The target is a bacterial SnoaL-like domain protein: MTPDDFMRRYEAATNAHDLAGTLELIAEDAVYLFSDRTSHIGKPAIKNALAANFASIRNETYAISGLRWLAASEAVAVCIYEFRWSGEINGEAASGSGRGTSVLRRDDGHWLVAHEHLSSGGLE

Its site spans helices, strands and loops, including the C-terminal tail. The binder is a nanobody, starting as: QVQLVESGGGLVQAGGSLRLSCAASGSITKVLYTGWYRQAPGKQRELVATIDDSDIIYYADSVKGRFTISRDNAKNTVYLQMNSLKPEDTAVYYCRHELRVELKAADYWGQGTQVTVSS

Folding the sequences together gives this model.
Amino acid sequence: MTPDDFMRRYEAATNAHDLAGTLELIAEDAVYLFSDRTSHIGKPAIKNALAANFASIRNETYAISGLRWLAASEAVAVCIYEFRWSGEINGEAASGSGRGTSVLRRDDGHWLVAHEHLSSGGLE
Amino acid sequence: QVQLVESGGGLVQAGGSLRLSCAASGSITKVLYTGWYRQAPGKQRELVATIDDSDIIYYADSVKGRFTISRDNAKNTVYLQMNSLKPEDTAVYYCRHELRVELKAADYWGQGTQVTVSS
């Protein structure tokens, strides 16, 4: 599985709101900084945050575009991208976008997300 | 239903002042970020000024020293005080809020208010 294939799998799991499938792709010591400006350190904290997110946004479509690799080796890969989402919150349409950076680490022959940093809005 | 309503636009002579307001109504969650944007005929939309939930402020170079962004949390309203207006400031002005949701920031836009500066 290449880093590109991994990112497609990650996008698909997130887009499907597949909590178990998404968590299998995340390192135990991962650090996530989300576009709502919250920080979640470690897989248990990330699990709780993702569970709440998947429950609160209905009919979500999530997509990554403009994927670029800044570094790639057999052990570590780093990419940047844009993301967009749309869905429903309390029955009303909602959407947003931003930029992402993901750090992948290969643990025991498997790619895992070690770090995800998502930004939003502001100057654009 | 979240709604943003801009007001305060109009026709003003060069050198004059206007104060734009962006009032938010509906089920308002935490506002992470507010920006004022403008679009002149035939030009791309450009960022004018921003304020975040920690009161960190940005101004575009073209308006710095003339425009002031501020927030009244009690009224859920963000203001743009525009002084020393120039014909180049003529545009439709839009406000944008980013509201916190679980792990995401949701974008909301106003309908726009026209500002016209005559020489």
């Amino acid at each position: 599985m290449t880093p590109d294939d991994f990112m497609r799998r990650y996008e698909a799991a997130t887009n499907a709101h597949d909590l178990a499938g998404t968590l299998e792709l995340i390192a135990e010591d991962a650090v996530y900084l989300f576009s709502d400006r919250t920080s979640h350190i470690g897989k248990p904290a990330i699990k709780n945050a993702l569970a709440a997110n998947f429950a609160s946004i209905r009919n979500e479509t999530y997509a990554i575009s403009g994927l670029r690799w800044l570094a790639a080796s057999e052990a570590v890969a780093v990419c940047i991208y844009e993301f967009r989402w749309s869905g429903e919150i309390n029955g009303e349409a909602a959407s947003g976008s931003g930029r992402g950076t993901s750090v992948l680490r290969r643990d025991d022959g498997h790619w895992l997300v070690a770090h995800e940093h998502l930004s939003s809005g502001g100057l654009e | 239903q979240v709604q943003l309503v801009e007001s305060g636009g109009g026709l003003v002579q060069a050198g004059g002042s206007l104060r734009l307001s962006c009032a938010a109504s509906g089920s308002i969650t935490k506002v992470l970020y507010t920006g004022w944007y403008r679009q002149a005929p035939g030009k791309q939309r450009e960022l004018v000024a921003t304020i975040d939930d920690s009161d960190i402020i940005y101004y575009a170079d073209s308006v710095k020293g003339r425009f002031t962004i501020s927030r009244d949390n009690a009224k859920n309203t963000v203001y743009l005080q525009m002084n020393s207006l120039k014909p180049e400031d003529t545009a439709v002005y839009y406000c944008r809020h980013e509201l916190r949701v679980e792990l995401k920031a949701a974008d909301y836009w106003g309908q726009g208010t026209q500002v016209t500066v005559s020489s």

All structures and outcomes here are computed rather than measured, so real binding may differ. Numbering is sequential along each chain. Substituted residues are the binder's, and the residues they touch are the target's. Each step modifies the incumbent, the best design so far, and only improvements carry forward.

Problem: In CDR3, R96 grazes G121 and G122, while A106 rests on W85. What happens to binding with R96->Y + A106->P?

Solution: It is predicted to fall sharply. No reliable pose emerges, so contacts cannot explain why.

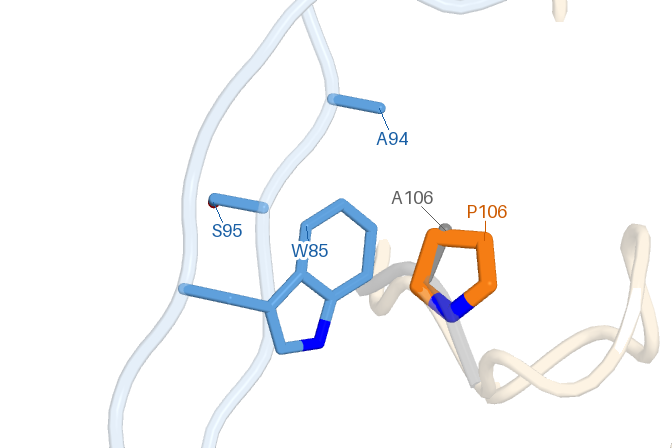
A106->P near target W85, A94 and S95, with the old side chain gray, the new orange and the target blue. Here and below, any dashes link polar atoms that lie close in one sampled model; some don't hold up in repeat predictions, and the text doesn't count them.

Problem: Binder Y33 hydrogen-bonds to G122, Y58 touches L123, V101 meets W85 and I89, and K104 contacts I57, W85 and E60. Is Y33->L + Y58->M + V101->A + K104->T a help, a hindrance, or neither?

Solution: Neither, by prediction. Positions 33 and 58 lose steady contact and A101 keeps little, but T104 hydrogen-bonds to W85, perhaps compensating.

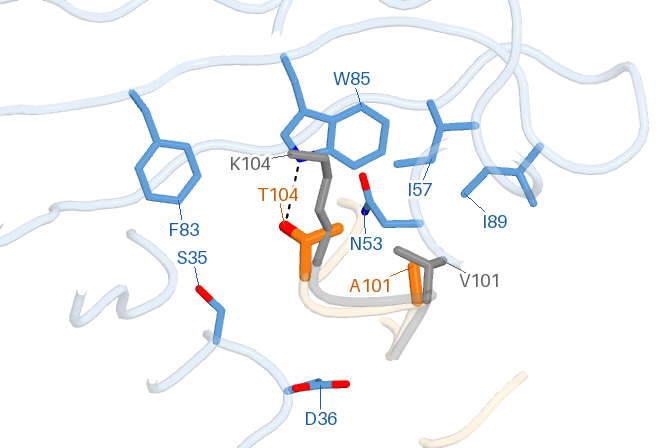
K104->T + V101->A near target I57, W85 and I89.

Problem: In CDR3, D107 pairs backbones with S95. Is D107->E better, worse, or the same for binding?

Solution: Better, as modelled, and it becomes the incumbent. E107 keeps the same backbone bond, so the contacts leave the gain unexplained.

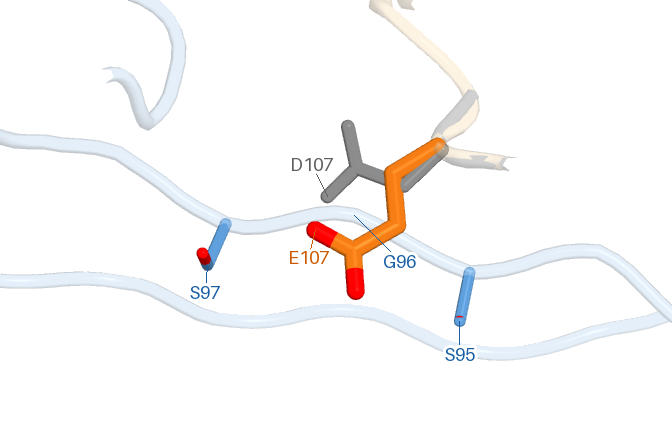
D107->E near target S95, G96 and S97.

Problem: Binder D53 salt-bridges R37, R100 touches D36, L103 nestles against F34, H40, A49, L50 and N53, and A106 meets W85. Does D53->N + R100->K + L103->W + A106->E impair binding?

Solution: Yes, predicted binding suffers severely. Without a dependable pose, no single substitution can be blamed.

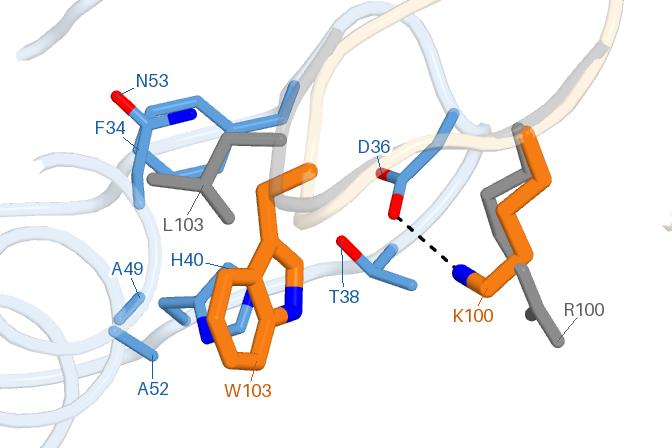
L103->W + R100->K near target F34, D36 and H40.

Problem: Binder D53 and K104 salt-bridge R37 and E60 respectively, R96 grazes the tail, and R100 touches D36. Would D53->N + R96->I + R100->G + K104->I be a gain or a loss?

Solution: A large predicted loss. N53 hydrogen-bonds to R37 and I104 still contacts I57 and W85, but both salt bridges vanish. Glycine may also loosen CDR3.

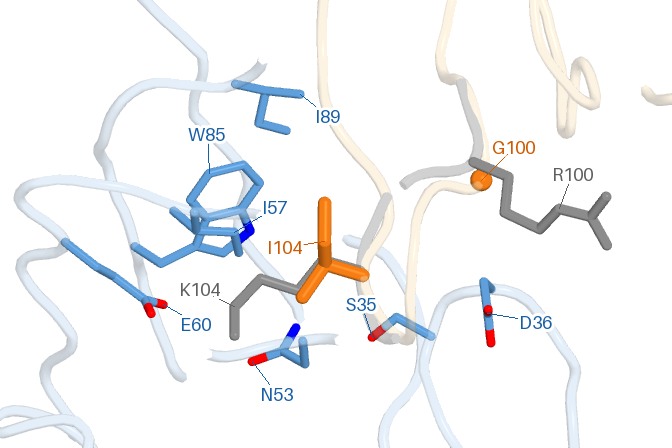
K104->I + R100->G near target D36, I57, E60 and W85.

Problem: In CDR1, L32 leans on D36. Is the L32->F variant stronger or weaker than the incumbent?

Solution: Weaker, by prediction. F32 reaches both D36 and R37, while binder D52 loses its salt bridge to R37. The ring may crowd that arginine.

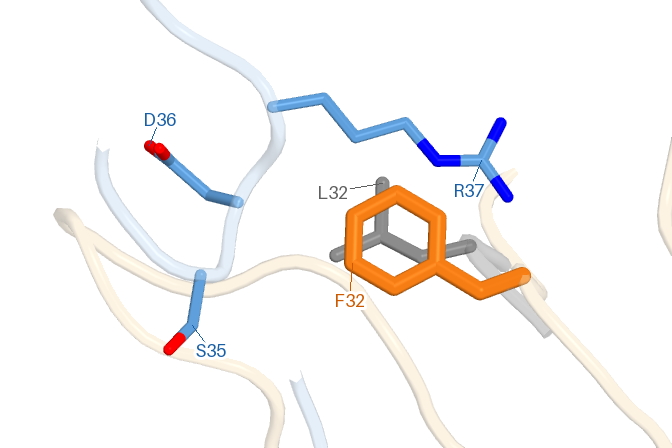
L32->F near target S35, D36 and R37.

Problem: Binder S54 grazes R37, R100 touches D36, L103 covers the F34 patch, and A105 brushes S35, W85 and S120. What happens to binding with S54->Y + R100->K + L103->W + A105->V?

Solution: It is expected to rise, and all four are kept. Y54 lies against R37, K100 salt-bridges D36, W103 spans F34, T38, H40, A49 and N53, and V105 fits against S35, D36 and S120. Fuller packing and charge pairing plausibly share the credit. K100 and W103 also appear in the fourth step, so their companions seem to matter.

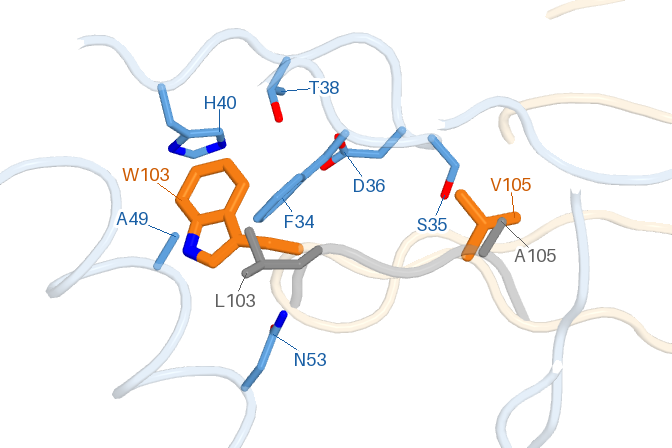
L103->W + A105->V near target F34, S35, T38 and H40.

Problem: In CDR1, S27 has no lasting target contact. Is S27->L a help, a hindrance, or neither?

Solution: Neither, as computed. L27 finds no steady partner either, which probably explains the indifference.

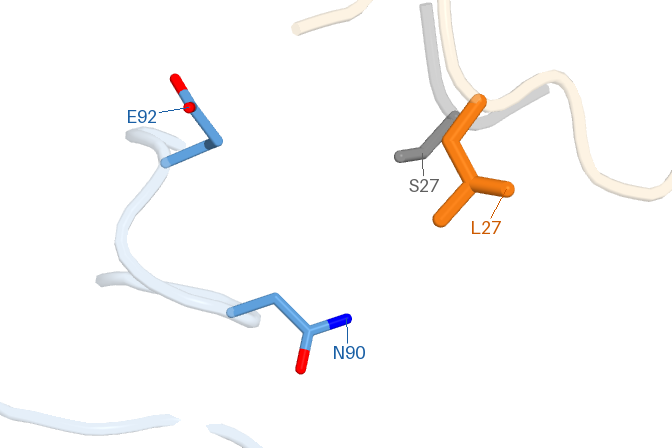
S27->L near target N90 and E92.

Problem: Binder R96 grazes the tail, E102 contacts A52, N53 and S56, W103 covers the F34 patch, and E107 now also hydrogen-bonds to S97. Is R96->S + E102->Y + W103->S + E107->H better, worse, or the same?

Solution: Far worse, by prediction. Packing shrinks to S56 for Y102 and F34 for S103, while H107 trades its S97 bonds for one to S120. A reduced grip on the helix may be responsible.

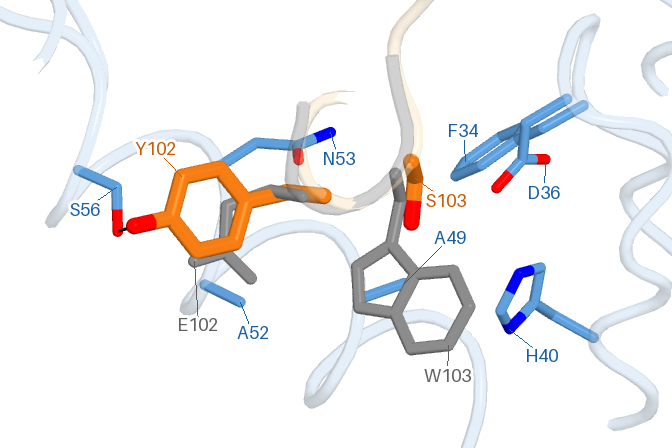
W103->S + E102->Y near target F34, N53 and S56.

Problem: Binder L32 sits against D36. Does L32->N impair binding?

Solution: Yes, modelled binding declines. N32 hydrogen-bonds to R37, but binder K100 loses its bridge to D36. Leucine may help hold that pair in place.

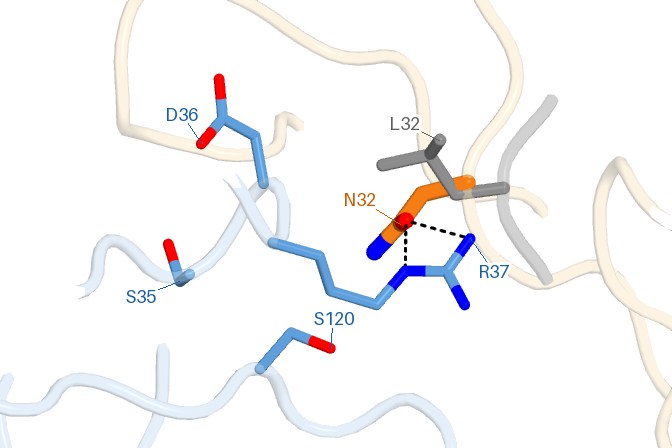
L32->N near target D36 and R37.

Problem: Binder V105 touches S35, D36 and S120, and its backbone hydrogen-bonds to W85. Would V105->P be a gain or a loss?

Solution: A heavy predicted loss. P105 retains only S35 and D36, and binder E102 loses helix contacts. Proline's constrained backbone probably distorts the loop.

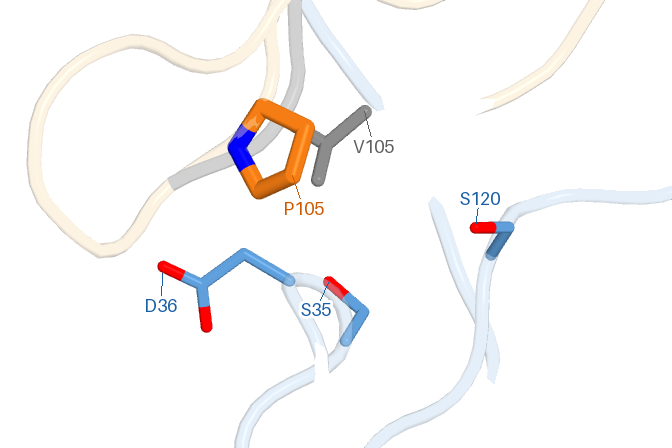
V105->P near target S35, D36 and S120.

Problem: Binder E102 hydrogen-bonds to S56, while K104 lies along N53, I57 and W85 and pairs with E60. Is E102->D + K104->G stronger or weaker than the incumbent?

Solution: Much weaker, as modelled. D102 makes only a backbone bond to N53, and G104 merely skims S35 and D36. Both seem too short to reach the former partners.

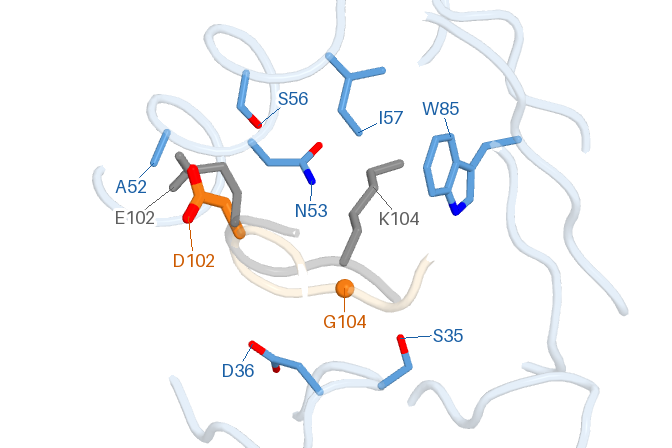
E102->D + K104->G near target N53, S56, I57 and W85.

Problem: Binder Y33 now lacks steady contact, and V105 meets S35, D36, W85 and S120. What happens to binding with Y33->L + V105->H?

Solution: It is predicted to go up, giving a new incumbent. L33 touches G122. H105 hydrogen-bonds to S35 and the S97 backbone and adds packing against F83 and G96. A polar ring appears to suit this serine-rich spot, though neither substitution is tested alone.

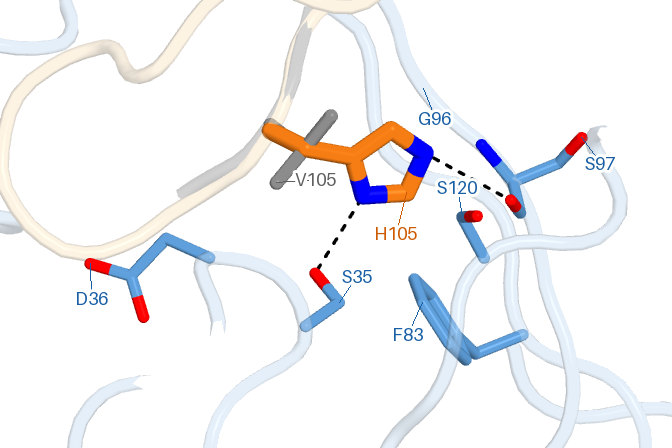
V105->H near target S35, F83, S97 and S120.

Problem: Binder L32 touches D36, and T50 in CDR2 touches L123. Is L32->Q + T50->I a help, a hindrance, or neither?

Solution: A major hindrance, by prediction. I50 keeps its contact, and Q32 bonds to the S35 backbone and reaches R37. As with L32->N, binder K100 loses its D36 bridge, a possible cause.

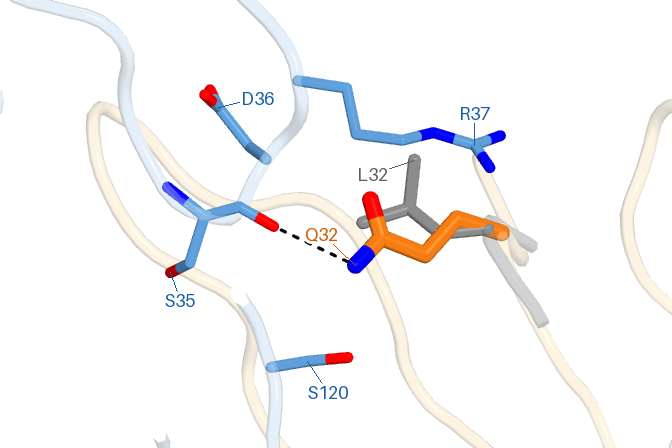
L32->Q near target S35, D36 and R37.

Problem: Binder L33 touches G122, R96 grazes it, V101 meets W85 and I89, and W103 covers the F34 patch. Is L33->Q + R96->T + V101->L + W103->L better, worse, or the same?

Solution: Far worse, as computed. Q33 and T96 lack steady contacts, L101 keeps both partners, and L103 exchanges T38 for L50. Binder E102 also slips from A52 and N53, so several losses may add up.

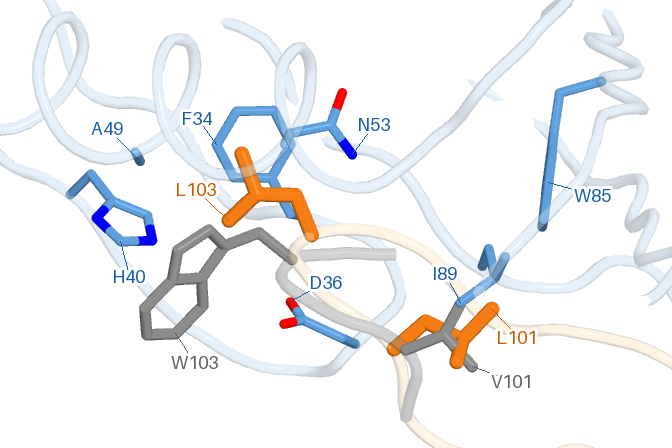
W103->L + V101->L near target F34, H40, W85 and I89.

Problem: Binder L33 rests on G122, and V101 on W85 and I89. Does L33->M + V101->K impair binding?

Solution: Yes, predicted binding drops. M33 holds G122, but K101 retains only I89. A charged side chain probably suits this hydrophobic surface poorly.

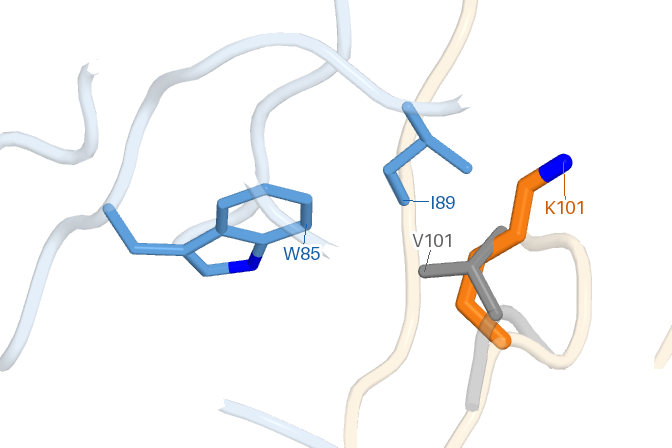
V101->K near target W85 and I89.

Problem: Binder E102 lies against A52, N53 and S56, hydrogen-bonding to the last. Would E102->Y be a gain or a loss?

Solution: A steep computed loss. Y102 touches S56 without bonding to it and makes a backbone bond to N53, while binder W103 and K104 each lose an N53 interaction. The bulky ring may shift the loop on the helix.

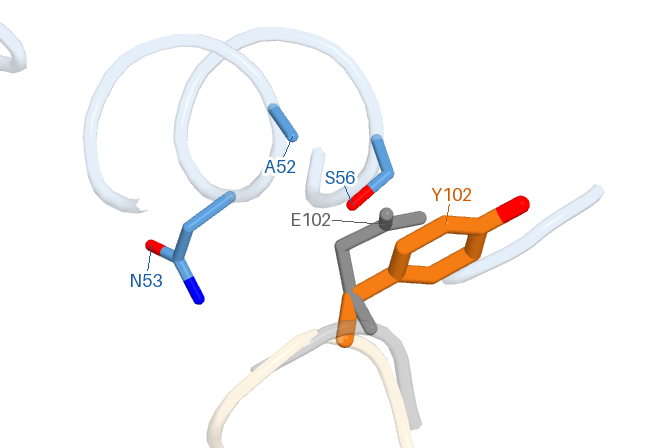
E102->Y near target A52, N53 and S56.

Problem: Binder I28 and D55 lack steady contacts, E98 hydrogen-bonds to S120 and G122, and W103 covers the F34 patch. Is I28->T + D55->G + E98->L + W103->G stronger or weaker than the incumbent?

Solution: Weaker, by prediction. L98 just brushes S120, and G103 offers only a backbone bond to D36. The missing polar bonds and aromatic packing are likely contributors.

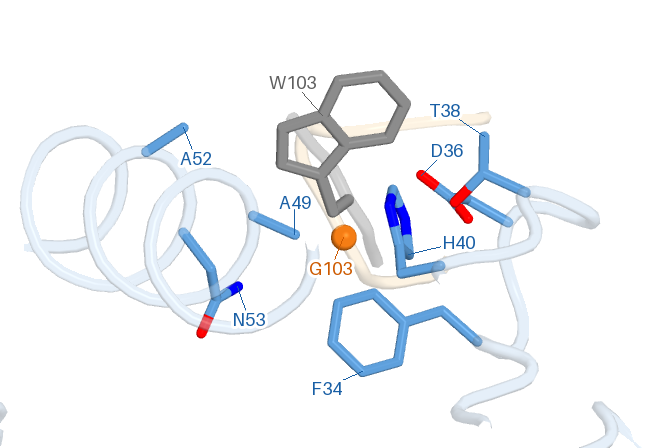
W103->G near target F34, T38, H40 and N53.

The best design carries Y33->L + S54->Y + R100->K + L103->W + A105->H + D107->E. Its interface is modelled with confidence, and it is predicted to bind far better than the start: QVQLVESGGGLVQAGGSLRLSCAASGSITKVLLTGWYRQAPGKQRELVATIDDYDIIYYADSVKGRFTISRDNAKNTVYLQMNSLKPEDTAVYYCRHELKVEWKHAEYWGQGTQVTVSS

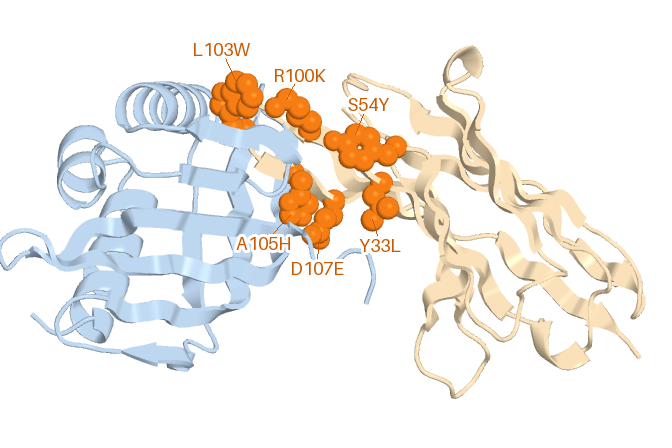
The final complex, with the target pale blue, the binder pale orange and changed side chains as orange spheres.

The predictions favor an interface carried mainly by CDR3. They prefer glutamate at binder position 102 against the target helix, and at 107 beside S95 and S97. Combined substitutions support lysine at 100 for D36, a large aromatic at 103 for the F34 patch, and a hydrogen-bonding ring at 105 between S35 and S97. Binder E98 supplies polar bonds to the tail, while V101 and K104 cover W85, although alanine and threonine there are tolerated in one combination. Outside CDR3, the favored design keeps leucine at 32 and surrounds target R37 with binder D52, D53 and Y54.

The predictions discourage proline at 105, tyrosine at 102, and aromatic or amide side chains at 32. Glycine substitutions in CDR3, lysine at 101 and replacements of binder R96 also merit caution: each appears only in poorer variants, though never alone.